Designing a minibinder for a Planctomycetota helix-turn-helix domain

The binder covers a largely polar surface of this helix-turn-helix domain protein from Planctomycetota, running from the target's helices across neighboring strands and loops. Every structure and outcome here is computed, not measured.

The target sequence: MPKLSQYLTIKEAAEYLGVSQNTLRNWGRDQKIPMHRNPINGYRLFRKSDLDEILNATGQPVTAKYGTKPR

The 92-residue starting design: SSGGGEGSERENAALRMLIDQARSDIAEFRAEMGTDPANNLRNARESLADLREVVRRNGFSPSNPLAQELQRHLDVLQAIVRELAALAAAEQ

Predicted starting complex, target first:
Amino acid sequence: MPKLSQYLTIKEAAEYLGVSQNTLRNWGRDQKIPMHRNPINGYRLFRKSDLDEILNATGQPVTAKYGTKPR
Amino acid sequence: SSGGGEGSERENAALRMLIDQARSDIAEFRAEMGTDPANNLRNARESLADLREVVRRNGFSPSNPLAQELQRHLDVLQAIVRELAALAAAEQ
């Protein structure tokens, strides 16, 4: 699914991850998740692909090599 | 019946998103108010600052009913910040 990136608000990202908004704000402050801002209005956003990486790391062992074979 | 809102659809969409986020923030801060009040206070201050910055940047029309509604939510957030500060001080 290349190039299918979406941005989520804090509320949407917290729902997507299954955590509280306070937990998500703490993670952003601790730099565990990149935080973005809408360049026009300054609204705080999270990229869905970054959230997917958090979910994948939680449920997937470090030895997984699906789709990322080195050359 | 009052028509209108047609010429401000972009502004209204932005205001609805901000109102939705503000309402969600208010609900979460209230639900978690007694859980780690010092951390909640930090997050509530950040939420209020972020929303105020967006309002400042966008210059929403003061006569827009959605802008007035957003301001009421910002006033509630300010009150929540005061409540969290009192809880953090009382619970130390």

The binder's first helix lies along target Lys11, Gln21 and Asn22, while its second faces target Arg25, Asn26, Arg29, Arg37 and Arg44. Below, mutated residues are always the binder's, and the partners they contact are the target's. Each step is made from, and compared with, the best design so far.

The first step puts glutamine in place of Arg42, which sits near the like-charged Arg29, and alanine in place of Ser47, which grazes Arg25. Predicted affinity goes up, and both are kept. Gln42 hydrogen-bonds to Arg29, as does binder Asn39, while Ala47 still only grazes Arg25. The added bonds may help, but neither mutation can be credited alone.

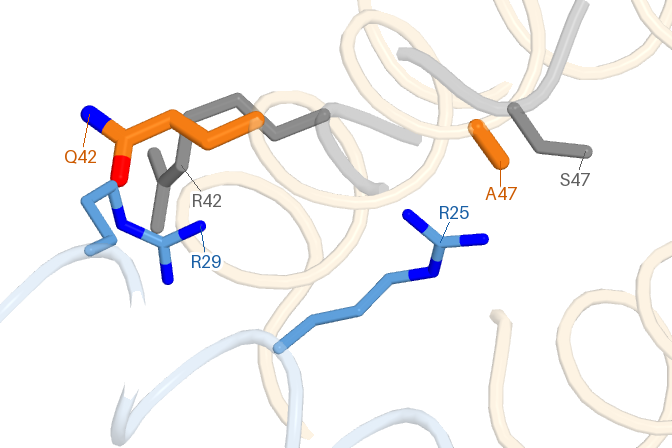
Glutamine for Arg42 and alanine for Ser47 by target Arg25 and Arg29, with old side chains gray, new ones orange and target residues blue. Only one of the repeated predictions is pictured each time, with dashes for its possible hydrogen bonds; only those that persist from model to model count as bonds in the text.

Next comes threonine in place of Asn43, which lies against Arg25 and hydrogen-bonds to Asn26, Arg29 and the Asn22 backbone. In silico, this looks like a downgrade. Threonine contacts only Asn22 and Arg25, probably because its short, branched side chain cannot span the site as the amide does.

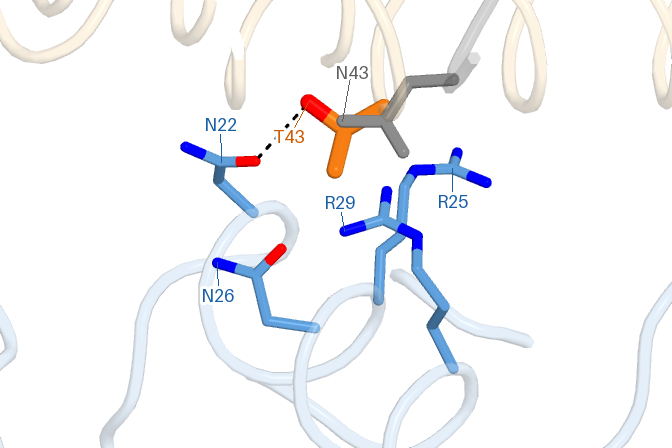
Threonine for Asn43, with target Asn22, Arg25, Asn26 and Arg29.

Leucine then goes in place of Phe29, which rests on Asn22. This is likely beneficial for binding, and it stays. Leucine hardly reaches Asn22, binder Asn40 loses its hydrogen bond to that residue, and binder Asn43 settles against it. These contacts don't clearly explain the gain.

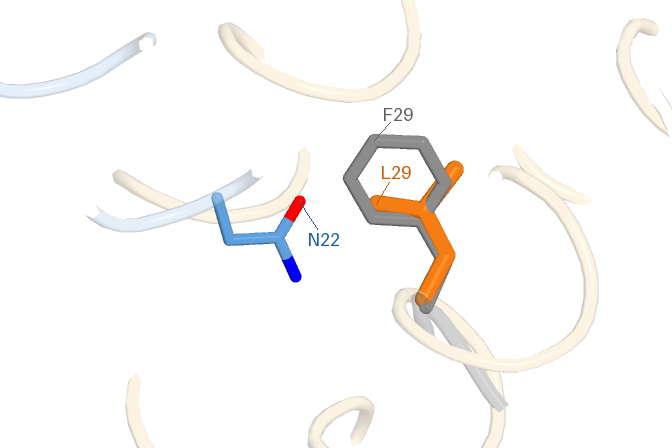
Leucine for Phe29, with target Asn22.

Now arginine returns in place of Gln42, which touches and hydrogen-bonds to Arg29. Modelled affinity holds steady, so glutamine remains. Arginine still leans on Arg29 despite their like charges, suggesting that charge relief alone does not account for the first step's gain.

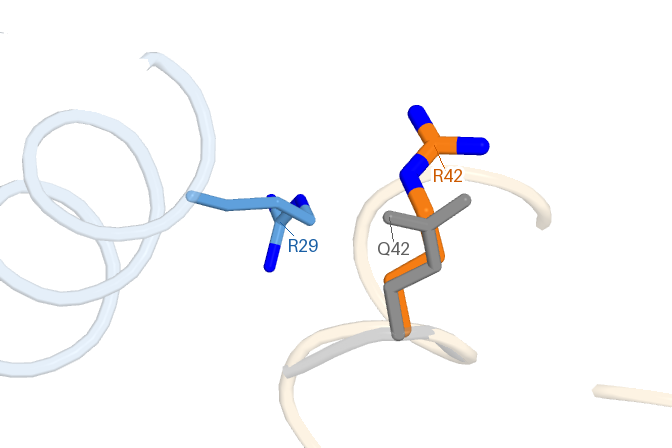
Arginine for Gln42, with target Arg29.

Another step puts leucine in place of Gln42, that same Arg29 partner, and proline in place of Glu53, which rests on Arg37. Computationally, the pair looks like a downgrade. Leucine touches Arg29 without bonding, proline has no lasting contact, and binder Asn58 loses its bond to the Asn41 backbone. Proline may distort the second helix, though its effect isn't isolated.

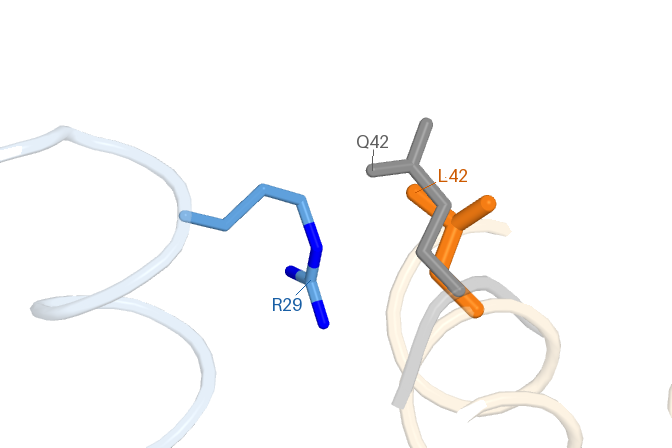
Leucine for Gln42, with target Arg29.

The next step puts serine in place of Gly4 and arginine in place of Glu83, both without steady target contact. It also puts proline in place of Ser24, which hydrogen-bonds to Gln21, and isoleucine in place of Arg57, which bonds to the Pro39 backbone and touches Asn41 and Gly42 near the like-charged Arg37. The set is likely beneficial for binding, and all four carry forward.

Ile57 rests on Asn41, and Pro24 just brushes Gln21. Binder Gln21 shifts onto target Ile10, binder Asp25 gains a bond to target Gln21, and binder Asp20 loses its salt bridge to Lys11. Either the shifted first helix or the removal of a positive charge near Arg37 could be responsible.

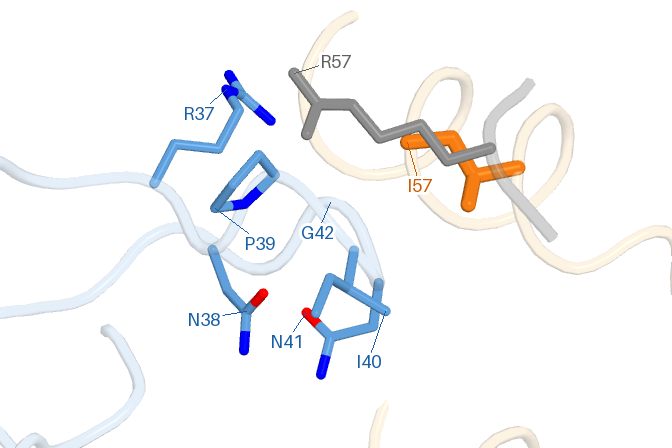
Isoleucine for Arg57, with target Arg37 and the stretch from Asn38 to Gly42.

Then lysine goes in place of Pro24, which brushes Gln21, and tyrosine in place of Asn58, which hydrogen-bonds to the Asn41 backbone. Predicted affinity drops sharply, and no reliable binding pose emerges. Losing that backbone bond is a plausible but unproven cause.

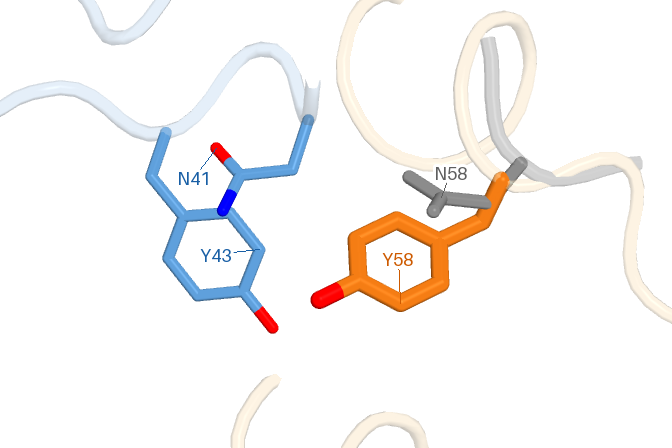
Tyrosine for Asn58, overlaid on the earlier design's pose, with target Asn41 and Tyr43.

The following step puts tryptophan in place of Leu18, which grazes Tyr43, and asparagine in place of Asp20, which touches Lys11. Alongside go glutamate in place of Asp50, salt-bridged to Arg37 and Arg44, and phenylalanine in place of Ile57, on Asn41. In silico, this looks like a major downgrade, with no dependable pose. Three side chains grow, so crowding is possible.

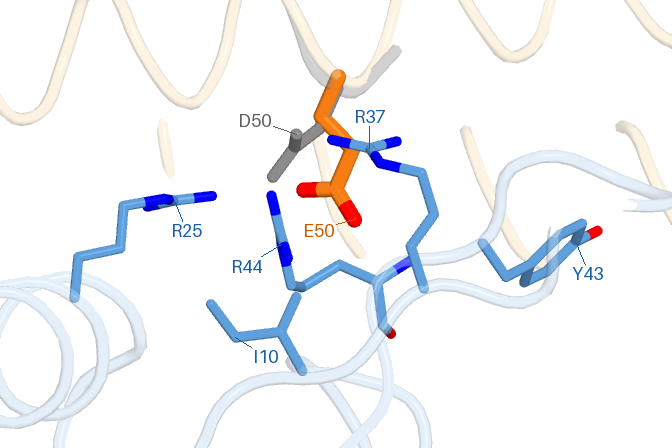
Glutamate for Asp50, overlaid on the earlier pose, with target Ile10, Arg25, Arg37, Tyr43 and Arg44.

Next, glutamine goes in place of Glu46, which forms a salt bridge with Arg29. This is likely very detrimental to binding. Glutamine hydrogen-bonds to Arg25 instead. Since the two side chains are nearly the same shape, the negative charge is probably what matters among these arginines.

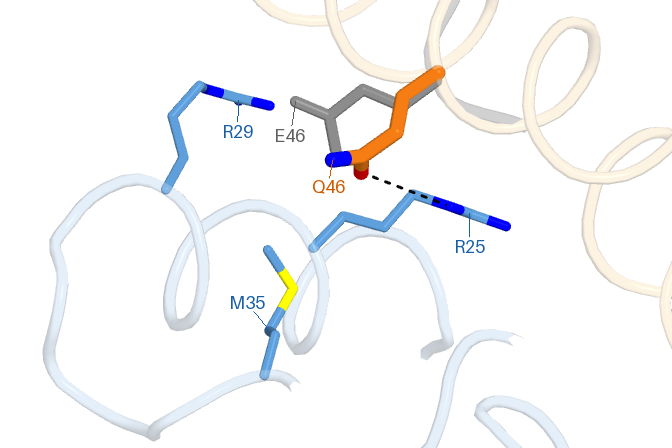
Glutamine for Glu46, with target Arg25, Arg29 and Met35.

Isoleucine now goes in place of Leu18, which grazes Tyr43, and tyrosine in place of binder Gln21, which rests on Ile10 and shares a backbone hydrogen bond with target Gln21. Expected affinity falls steeply, and the pose becomes uncertain. The aromatic ring may not fit beside Ile10.

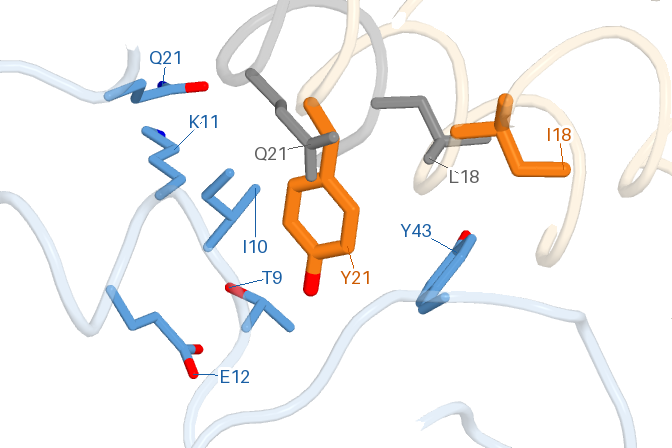
Tyrosine for Gln21 and isoleucine for Leu18, with target Thr9 to Glu12, Gln21 and Tyr43.

Another step puts aspartate in place of Glu28, which bonds to Ser20 and touches Asn22, and isoleucine in place of Leu29, which brushes Asn22. It adds glutamate in place of Asn39, bonded to Asn26 and Arg29, and glutamine in place of Asp50, paired with Arg37 and Arg44. The modelled result is a severe downgrade without a trustworthy pose. Several polar contacts are at risk together, so the cause is unresolved.

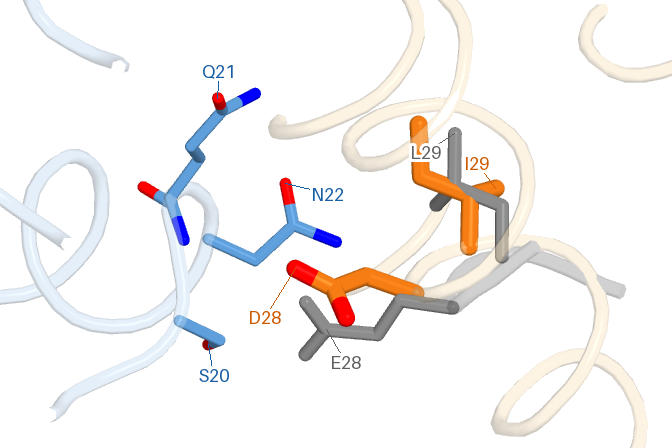
Aspartate for Glu28 and isoleucine for Leu29, overlaid on the earlier pose, with target Ser20, Gln21 and Asn22.

Then come glycine in place of Asn43, bonded to Asn26 and Arg29, and serine in place of Glu46, paired with Arg29. With them go lysine in place of Ala47, which grazes Arg25, and alanine in place of Ile57, on Asn41. The combination is likely very harmful to binding, and yields no convincing pose. Plausibly it strips away the target arginines' partners while placing a positive charge beside them.

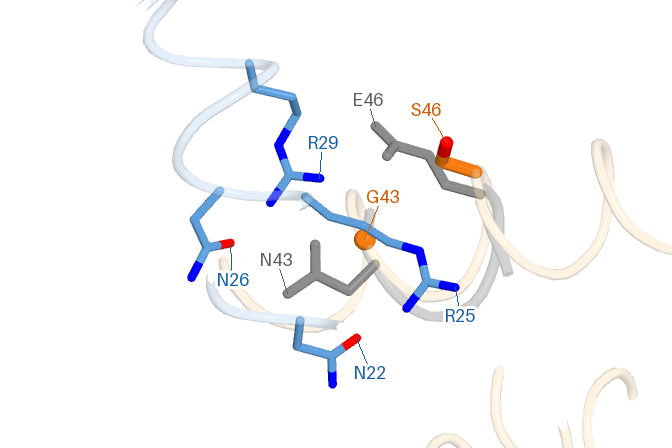
Glycine for Asn43 and serine for Glu46, overlaid on the earlier pose, with target Asn22, Arg25, Asn26 and Arg29.

Next, glutamine goes in place of Glu28, which bonds to Ser20 and touches Asn22, and tyrosine in place of Leu29, which brushes Asn22. Predicted affinity rises, and both are kept. Each new side chain lies against Asn22 and hydrogen-bonds to it, while binder Met17 gains contact with Thr9. Tyrosine offers a hydroxyl that phenylalanine and leucine lack, which may suit this polar spot, but the credit belongs to the pair.

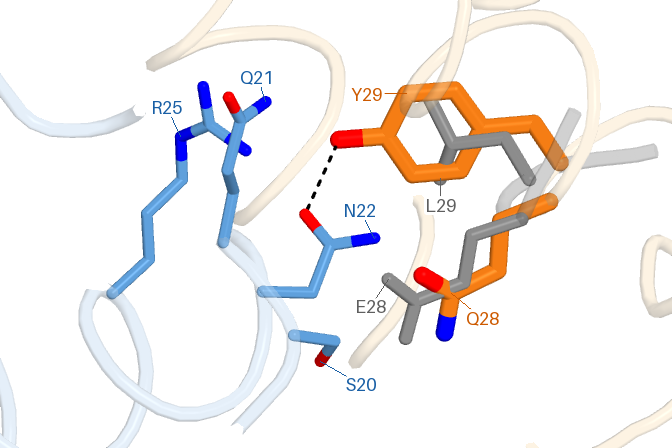
Glutamine for Glu28 and tyrosine for Leu29, with target Ser20, Gln21, Asn22 and Arg25.

Glycine then goes in place of Asp25, which bonds to Gln21 and pairs with Arg25, and tyrosine in place of Ile57, on Asn41. In silico, this looks like a big downgrade, with no settled pose. Glycine removes a salt bridge and may loosen the helix, while tyrosine may crowd the target's loop.

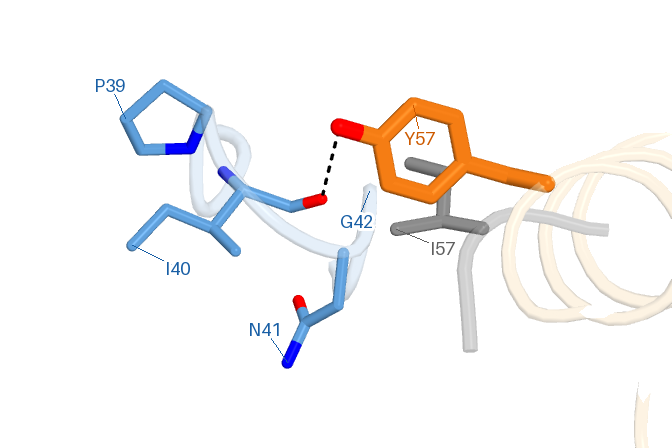
Tyrosine for Ile57, with target Pro39, Ile40, Asn41 and Gly42.

Tyrosine again goes in place of binder Gln21, on Ile10, this time with glutamine in place of Asn58, bonded to the Asn41 backbone. This is likely strongly detrimental to binding, and no credible pose appears. Both variants carrying Tyr21 fare badly, which casts suspicion on it without isolating it.

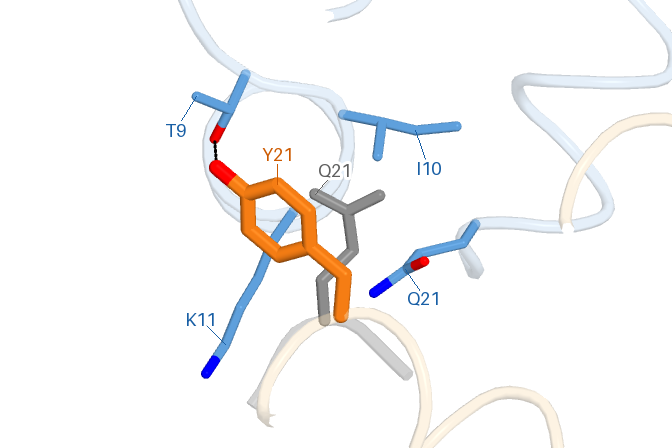
Tyrosine for Gln21, with target Thr9, Ile10, Lys11 and Gln21.

Tyrosine next goes in place of Asn39, which hydrogen-bonds to Asn26 and Arg29. Computed affinity goes down heavily. Tyrosine keeps a bond to Asn26 and reaches Lys69 but loses Arg29, suggesting that a compact amide bridging both partners suits this site better.

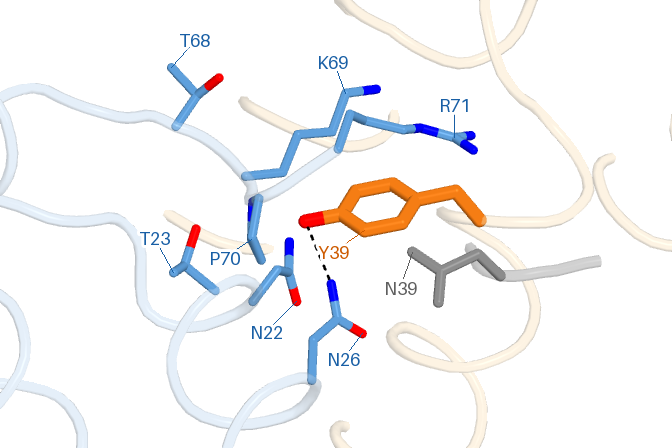
Tyrosine for Asn39, with target Asn22, Thr23, Asn26 and Thr68 to Arg71.

The best design overall carries Ser4, Pro24, Gln28, Tyr29, Gln42, Ala47, Ile57 and Arg83. It is predicted to bind far better than the start, with a confidently modelled interface.

Its sequence: SSGSGEGSERENAALRMLIDQARPDIAQYRAEMGTDPANNLQNAREALADLREVVRINGFSPSNPLAQELQRHLDVLQAIVRRLAALAAAEQ

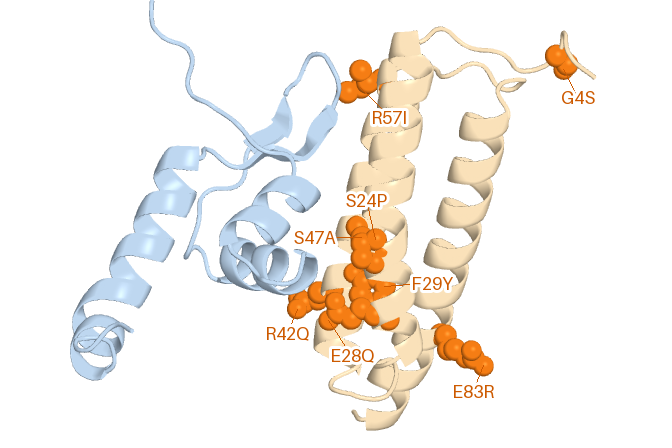
The final complex, with the target pale blue, the binder pale orange and side chains that differ from the start as orange spheres.

For this target, the predictions favor acids facing the arginines. Binder Glu46 has the clearest support, pairing with target Arg25 in the final model and Arg29 earlier. Binder Asp25 also pairs with target Arg25, and binder Asp50 with target Arg37 and Arg44, though neither is tested alone. Asparagines at binder positions 39 and 43 are favored for bridging target Asn26 and Arg29, as is the binder's Gln28 and Tyr29 pair around target Asn22. Binder position 42 accepts glutamine or arginine.

At the edges, the favored design keeps binder Met17 and Val54 on target Tyr43, binder Gln21 on target Ile10, and binder Ile57 and Asn58 at target Asn41. The predictions argue against neutralizing binder Glu46 or placing tyrosine at 39 or threonine at 43. More tentatively, since these appear only in combinations, they disfavor aromatics at binder positions 21, 57 and 58, glycine at 25 or 43, and proline at 53.